Editing a nanobody against a Conyzicola TPM domain-containing protein

The target was a TPM domain-containing protein from Conyzicola, possibly one domain of a longer chain. The site lay where a helix bearing aromatic and acidic side chains ran beside a strand and its adjoining loop. The binder was a 114-residue nanobody, numbered sequentially rather than by an antibody convention.

Target sequence: MDPIDRHIADLEPLTTDELIEQRVSSLVGRAVNRQVWLLFLHADAVQSPLVMPISDLPATPTADDLDNWSYFITETTEAAGATSLIVVIERFAGTRLNDNDRAWARFVSDGCRQAGVPLRAVALSHRRGVRLVSDGEYRGGG

Starting binder: QVQLVESGGGLVQVGGSLRLSCVVSGSTSDGYRQGWYRQAPGKRREMVADIWPGGPKAYAGSVKGRFTISRDNAKKTSYLQMNNVKPEDTGVYYCRLGDKGDYWGQGTQVTVSS

Predicted structure:
Amino acid sequence: MDPIDRHIADLEPLTTDELIEQRVSSLVGRAVNRQVWLLFLHADAVQSPLVMPISDLPATPTADDLDNWSYFITETTEAAGATSLIVVIERFAGTRLNDNDRAWARFVSDGCRQAGVPLRAVALSHRRGVRLVSDGEYRGGG
Amino acid sequence: QVQLVESGGGLVQVGGSLRLSCVVSGSTSDGYRQGWYRQAPGKRREMVADIWPGGPKAYAGSVKGRFTISRDNAKKTSYLQMNNVKPEDTGVYYCRLGDKGDYWGQGTQVTVSS
Repeated sequence: MDPIDRHIADLEPLTTDELIEQRVSSLVGRAVNRQVWLLFLHADAVQSPLVMPISDLPATPTADDLDNWSYFITETTEAAGATSLIVVIERFAGTRLNDNDRAWARFVSDGCRQAGVPLRAVALSHRRGVRLVSDGEYRGGG
Repeated sequence: QVQLVESGGGLVQVGGSLRLSCVVSGSTSDGYRQGWYRQAPGKRREMVADIWPGGPKAYAGSVKGRFTISRDNAKKTSYLQMNNVKPEDTGVYYCRLGDKGDYWGQGTQVTVSS
């Protein structure tokens, strides 16, 4: 996993949604755990070798934690030499976002906004694979 | 006056285990992310592990599965359990109270020998 991940991250700029979905499928794949991943892109859209899975998440985010998450995003983006993020929500369930998924997607998106780090994409790792998530799926009613 | 004091460093054989502790004094740590960083000679300081007040944890890929971070808010302490250590784990380990204030400990040396 890790050695292959480092090599893949150095090979190809992720300039399209299709390339991003393929990369997340290769790195994360179908869900085996409940995690949120931060993946980092340089200005030329080449992925940084820094890969940051965050585990042991509560069912919904704790609103008081937003500053802690924003600072973590700032620090890890800087350490990665990156200018934007991809967020992957991994959990063993179907392809539709549930309320907890939407809460986490909104929360991490808010953390990126507070940190001033563009969010390039949100992906869902689900029981059978990976797909990208549109903003409309977690903003508003659903 | 916020102070962070690491302890538990030392010499450990490859494949062995070591537990580092970080005690925070002079402030509450309950609402803040706590972390461990390390620095080997001639290298940049790097993140090892972080733990949020609500329980989330993050690990550097090089230590995931071998190291475990935990916290005890009543004791204002974070712990880094290091298992199956490798020569690459040698360095000075620093604890950090993550926030705008940027509080760091003075560091504790870990040396992995064959």

All structures and effects were computed, not measured, with each outcome reflecting how a predicted interface was rated. Each step edited the best binder so far, the incumbent, and was compared with it.

1. Tyr32Arg in CDR1 was combined with Gly55Arg and Lys57Gln in CDR2. Tyr32 and Gly55 had only grazed the target, whereas Lys57 made a backbone hydrogen bond with target Ser55 and a salt bridge with Asp56. The set was predicted to weaken binding greatly, and no reliable pose emerged. Losing the salt bridge may have contributed, but no edit was isolated.

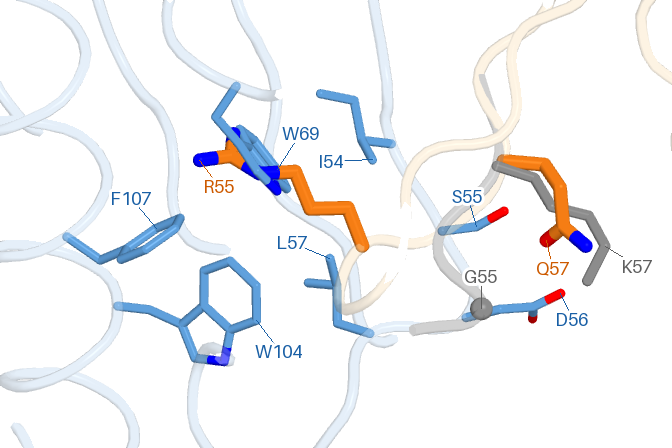
Lys57Gln and Gly55Arg overlaid on the earlier pose near target Ser55 and Asp56, with old side chains gray, new ones orange and target residues blue. Dashes in these pictures mark polar contacts in a single prediction; only those that persist from model to model count as bonds in the text.

2. Pro53Asp, Gly54Pro and Gly55Ala altered a CDR2 stretch that lightly touched target residues including Asp56, Pro58 and Asp65. Predicted binding weakened sharply, leaving the binder's placement uncertain. Moving a proline and removing both glycines may have distorted the turn.

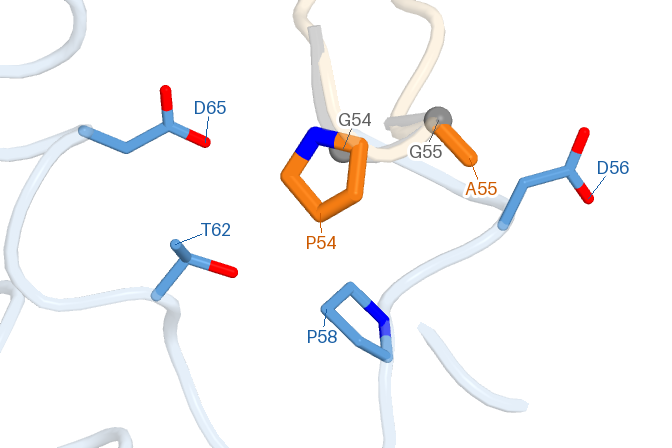
Gly54Pro and Gly55Ala overlaid on the earlier pose near target Asp56, Pro58 and Asp65.

3. Ala58Gly removed a CDR2 methyl group lying at the edge of contact with target Met52, Pro53, Ile54 and Phe72. This edit alone was predicted to weaken binding severely, and no dependable pose remained. Glycine may have loosened the backbone and left a nonpolar space unfilled.

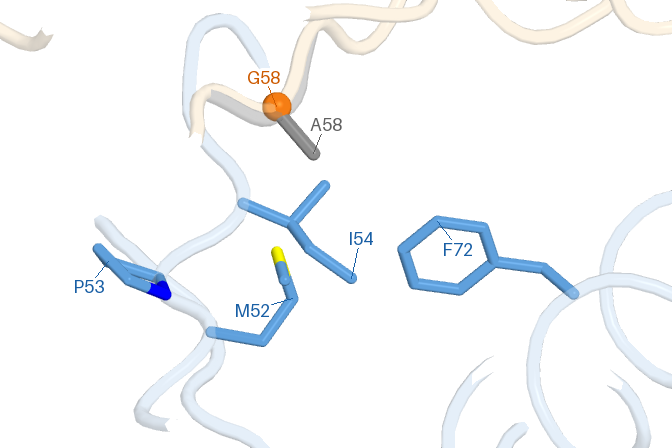
Ala58Gly overlaid on the earlier pose near target Met52, Ile54 and Phe72.

4. Gly31Lys added a positive side chain to a CDR1 residue whose backbone hydrogen-bonded to target Asn68. It was predicted to strengthen binding and was carried forward. Lys31 made the same bond and nothing new, so the contacts did not explain the gain, although its charge may have suited the acidic helix.

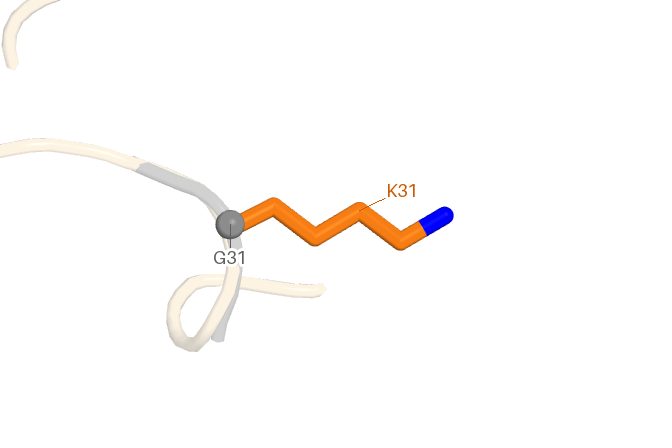
Gly31Lys, with no target residue close enough to be drawn.

5. Pro56Arg and Lys57Gln were joined by Asp102His in CDR3. Pro56 had rested against target Leu57, Pro58 and Trp69, Lys57 had bonded to Ser55 and Asp56, and Asp102 lay near the similarly charged Glu75. Binding was predicted to be much weaker, and the complex could not be modelled with confidence. Placing a charge on a nonpolar patch while removing a salt bridge plausibly outweighed any relief of repulsion.

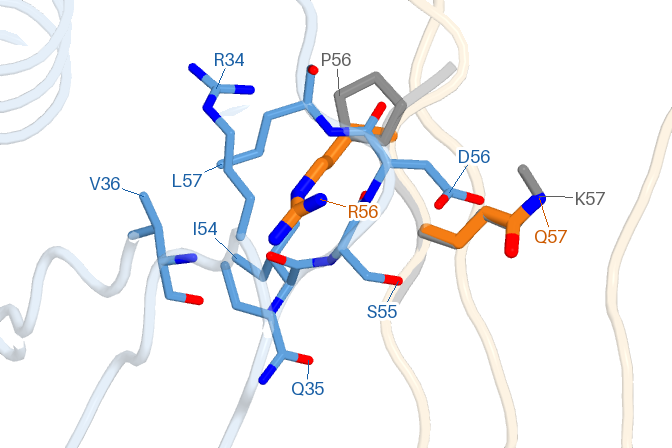
Pro56Arg and Lys57Gln overlaid on the earlier pose near target Ser55, Asp56 and Leu57.

6. Pro56Phe alone replaced the proline lying against target Leu57, Pro58 and Trp69. The edit was predicted to weaken binding greatly. Phe56 additionally reached Ile54 and Asp56, but binder Trp52 lost its packing on Ile54, and binder Arg33 its backbone bond to Asn68. Despite new hydrogen bonds elsewhere, the rings at binder positions 52 and 56 may have competed for space.

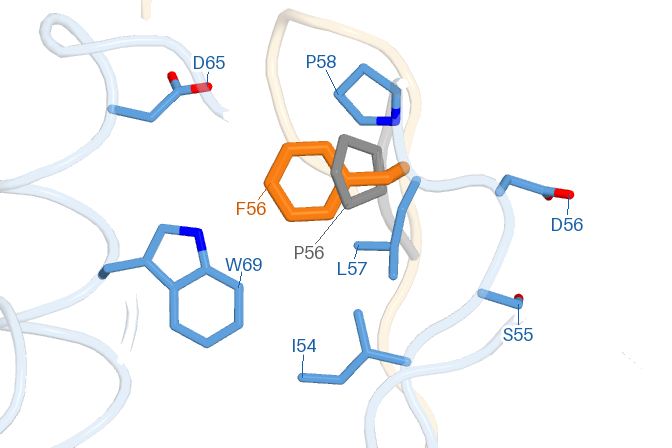
Pro56Phe near target Ile54, Leu57, Pro58 and Trp69.

7. Trp52Phe and Gly54Ser in CDR2 accompanied Asp99Gly in CDR3. Trp52 had packed against target Ile54, Trp69 and Phe72, while Gly54 skirted Pro58 and Asp65, and Asp99 brushed Tyr71. Together they were predicted to strengthen binding, and the variant became the incumbent. Phe52 lay against Asn68, Trp69 and Phe72, Ser54 touched Thr62 and hydrogen-bonded to Asp65, and Gly99 stayed peripheral. A closer fit to the helix was plausible, but credit could not be divided.

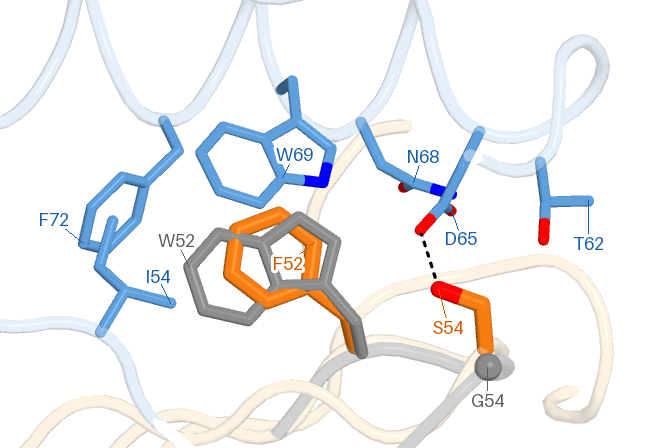
Trp52Phe and Gly54Ser near target Thr62, Asp65, Trp69 and Phe72.

8. Tyr59Gln changed a CDR2 residue in marginal contact with target Met52 and Pro53. Predicted binding was essentially unchanged, and the incumbent stayed. Gln59 and binder Gly61 gained backbone bonds with target Pro53 and Val51, respectively, perhaps offset by contacts lost at Asn68 and Asp65.

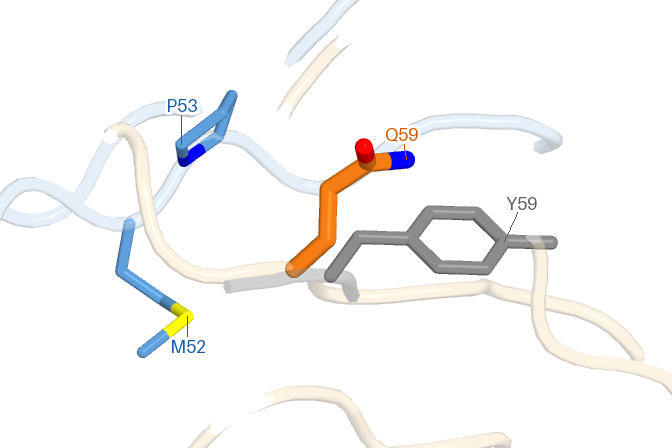
Tyr59Gln beside target Met52 and Pro53.

9. Tyr32Leu, Ser54Asn and Pro56Arg were made together. Tyr32 had grazed target Asn68, Ser54 had bonded to Asp65, and Pro56 had covered Leu57, Pro58 and Trp69. They were predicted to weaken binding markedly, with no trustworthy pose. Arginine may again have suited the nonpolar patch poorly, though it was never tested alone.

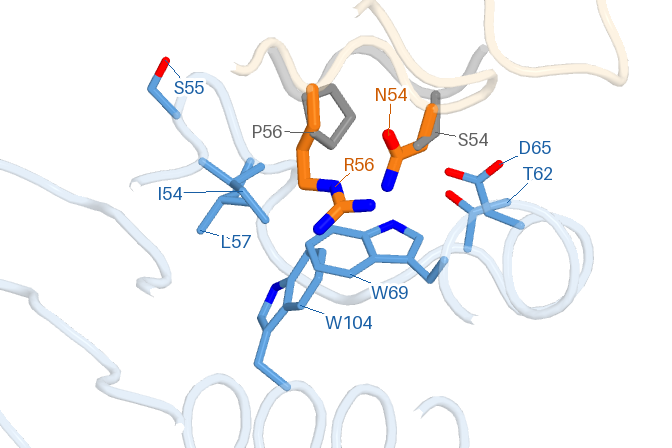
Pro56Arg and Ser54Asn overlaid on the earlier pose near target Leu57, Asp65 and Trp69.

10. Phe52Met put a flexible chain in place of the ring against target Asn68, Trp69 and Phe72. Weaker binding was predicted. Met52 retained those partners, but binder Arg33 lost its backbone bond to Asn68 and binder Pro53 left Asp65. A flat, rigid ring probably seated the loop better on this aromatic surface.

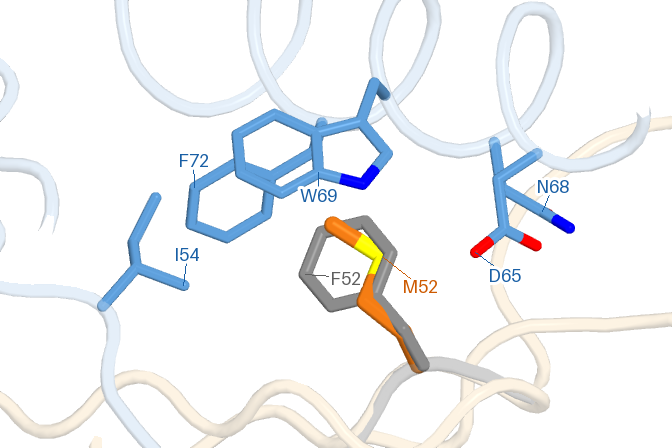
Phe52Met near target Asn68, Trp69 and Phe72.

11. Arg33Ser in CDR1 came with Asp50Asn and Phe52Leu in CDR2. Arg33 had engaged target Asn68 and Phe72 and formed a salt bridge with Glu75. Asp50 had touched Phe72 near Glu75, and Phe52 had packed on the helix. The combination was predicted to weaken binding greatly. Ser33 held no stable contact and Leu52 lost Asn68, which probably outweighed the repulsion that Asn50 removed.

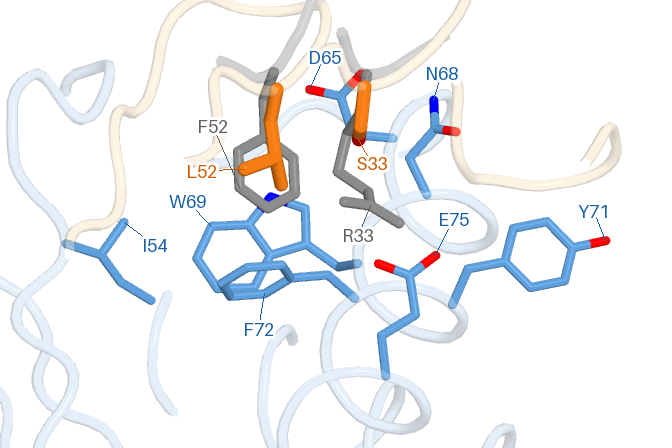
Phe52Leu and Arg33Ser near target Asn68, Phe72 and Glu75.

12. Gly55Asn was combined with Arg96Tyr and Gly99Phe in CDR3. Both glycines had been peripheral, whereas Arg96 formed a salt bridge with target Glu75. Binding was predicted to weaken. Asn55 stayed peripheral, Phe99 met Asn68, and Tyr96 hydrogen-bonded to Glu75. Exchanging a charge pair for a neutral bond was a possible cause, though not isolated.

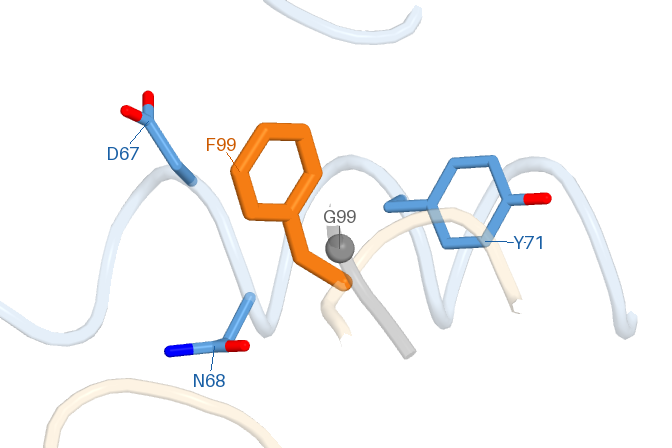
Gly99Phe near target Asp67, Asn68 and Tyr71.

13. Ala58Pro replaced the alanine now packed against target Met52 and Phe72. The prediction showed no appreciable change in binding, and the edit was not kept. Pro58 retained those contacts and added Ile54. Together with step 3, this suggested that a compact nonpolar side chain sufficed here.

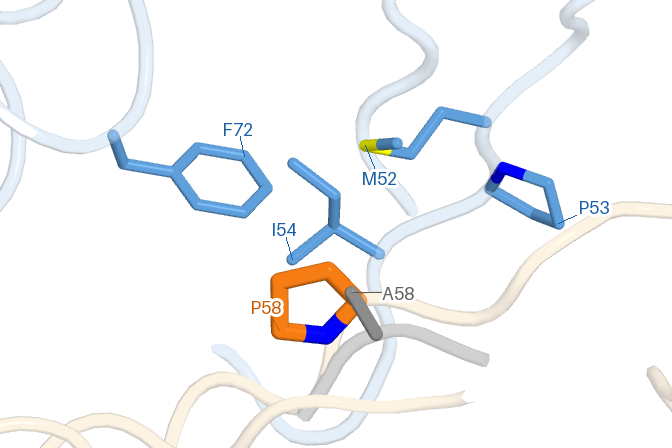
Ala58Pro near target Met52, Ile54 and Phe72.

14. Pro56Phe was paired with Gly98Val in CDR3. Pro56 still lay against target Leu57, Pro58 and Trp69, and Gly98 only skimmed Asn68. The pair was predicted to strengthen binding and gave a new incumbent. Phe56 kept the proline's partners and added Ile54, Asp65, Trp104 and Phe107. Val98 packed against Tyr71 and bonded to Asn68 through its backbone, while binder Lys31 gained a salt bridge with target Asp64. The smaller residue at binder position 52 may have made room that was absent in step 6, but Val98 could also have driven the gain.

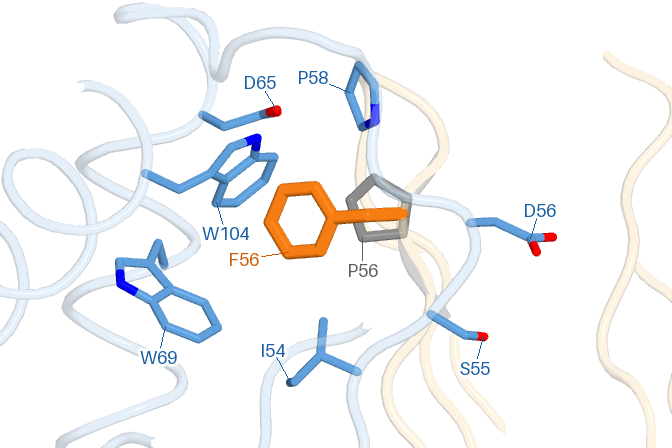
Pro56Phe near target Ile54, Trp69 and Trp104.

15. Phe56Tyr, Tyr59Phe and Asp102Leu were introduced together. Phe56 had filled the pocket around target Trp69, Tyr59 had a backbone bond with Pro53, and Asp102 sat near Glu75. Predicted binding became far weaker. Tyr56 hydrogen-bonded to Asp65 but lost Phe107, Phe59 kept its bond, and Leu102 touched Tyr71. Binder Arg33, Ser54 and Val98 each lost a hydrogen bond. The added hydroxyl may have shifted the ring, although the other edits could not be excluded.

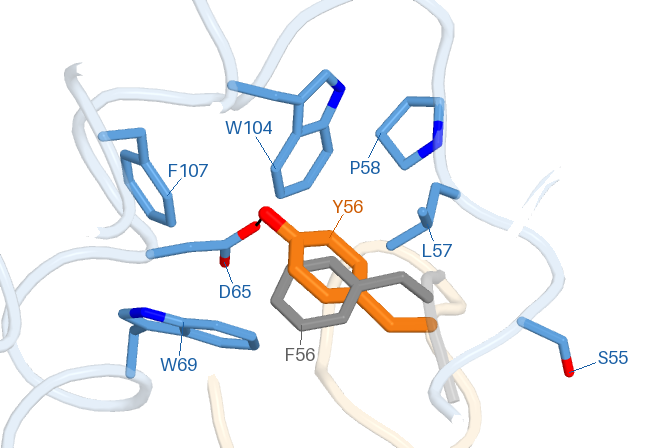
Phe56Tyr near target Asp65, Trp69, Trp104 and Phe107.

16. Arg33Gly removed the side chain that bonded to target Asn68, lay against Phe72 and paired with Glu75. It was predicted to weaken binding greatly. Gly33 only brushed Asn68, and binder Ala58, Tyr59 and Val98 also lost contacts. As in step 11, arginine's reach and charge appeared to anchor the wider interface.

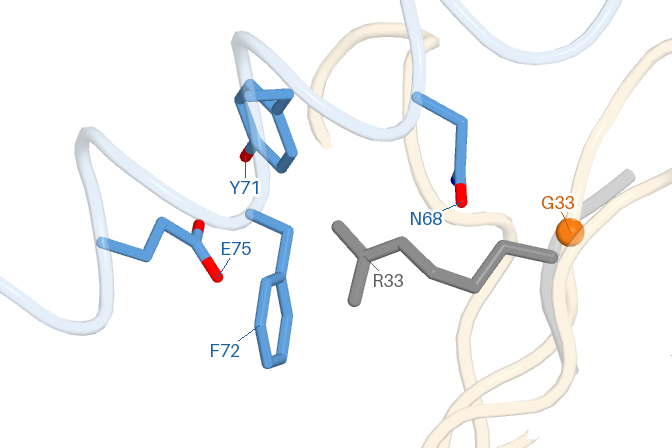
Arg33Gly near target Asn68, Phe72 and Glu75.

The best design came from step 14 and carried Gly31Lys, Trp52Phe, Gly54Ser, Pro56Phe, Gly98Val and Asp99Gly. Its interface was modelled with confidence, and it was predicted to bind far more strongly than the starting binder.

Final binder: QVQLVESGGGLVQVGGSLRLSCVVSGSTSDKYRQGWYRQAPGKRREMVADIFPSGFKAYAGSVKGRFTISRDNAKKTSYLQMNNVKPEDTGVYYCRLVGKGDYWGQGTQVTVSS

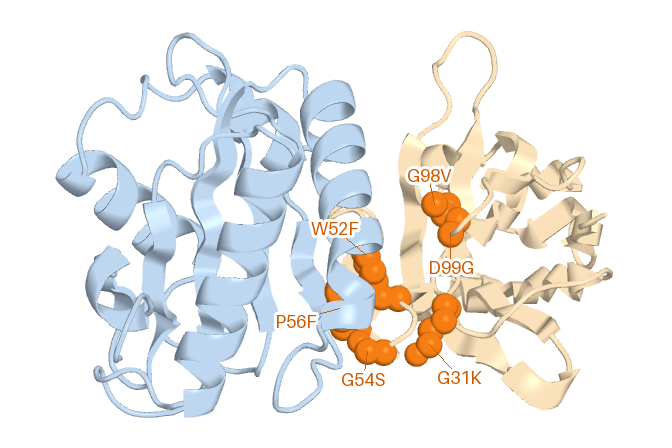
The final complex, with the target pale blue, the binder pale orange and side chains differing from the start as orange spheres.

The predictions favored positive binder side chains facing the target's acids: Arg33 and Arg96 at Glu75, Lys31 at Asp64, and Lys57 at Asp56. Among these, single edits supported Arg33 and Lys31. They also favored a ring at binder position 52 against target Trp69 and Phe72, and a compact nonpolar residue at 58. Phenylalanine at 56 was favored only in a design that also carried Phe52 and Val98. Binder Ser54 supplied a small donor for target Asp65, while backbone bonds from binder residues 57, 59 and 61 held the target's strand edge.

The predictions argued against shortening Arg33, glycine at 58, methionine at 52, and Phe56 in the Trp52 background. On less certain evidence from combined edits, they also disfavored arginine or tyrosine at 56, removing the charge at 57 or 96, and rebuilding the CDR2 turn.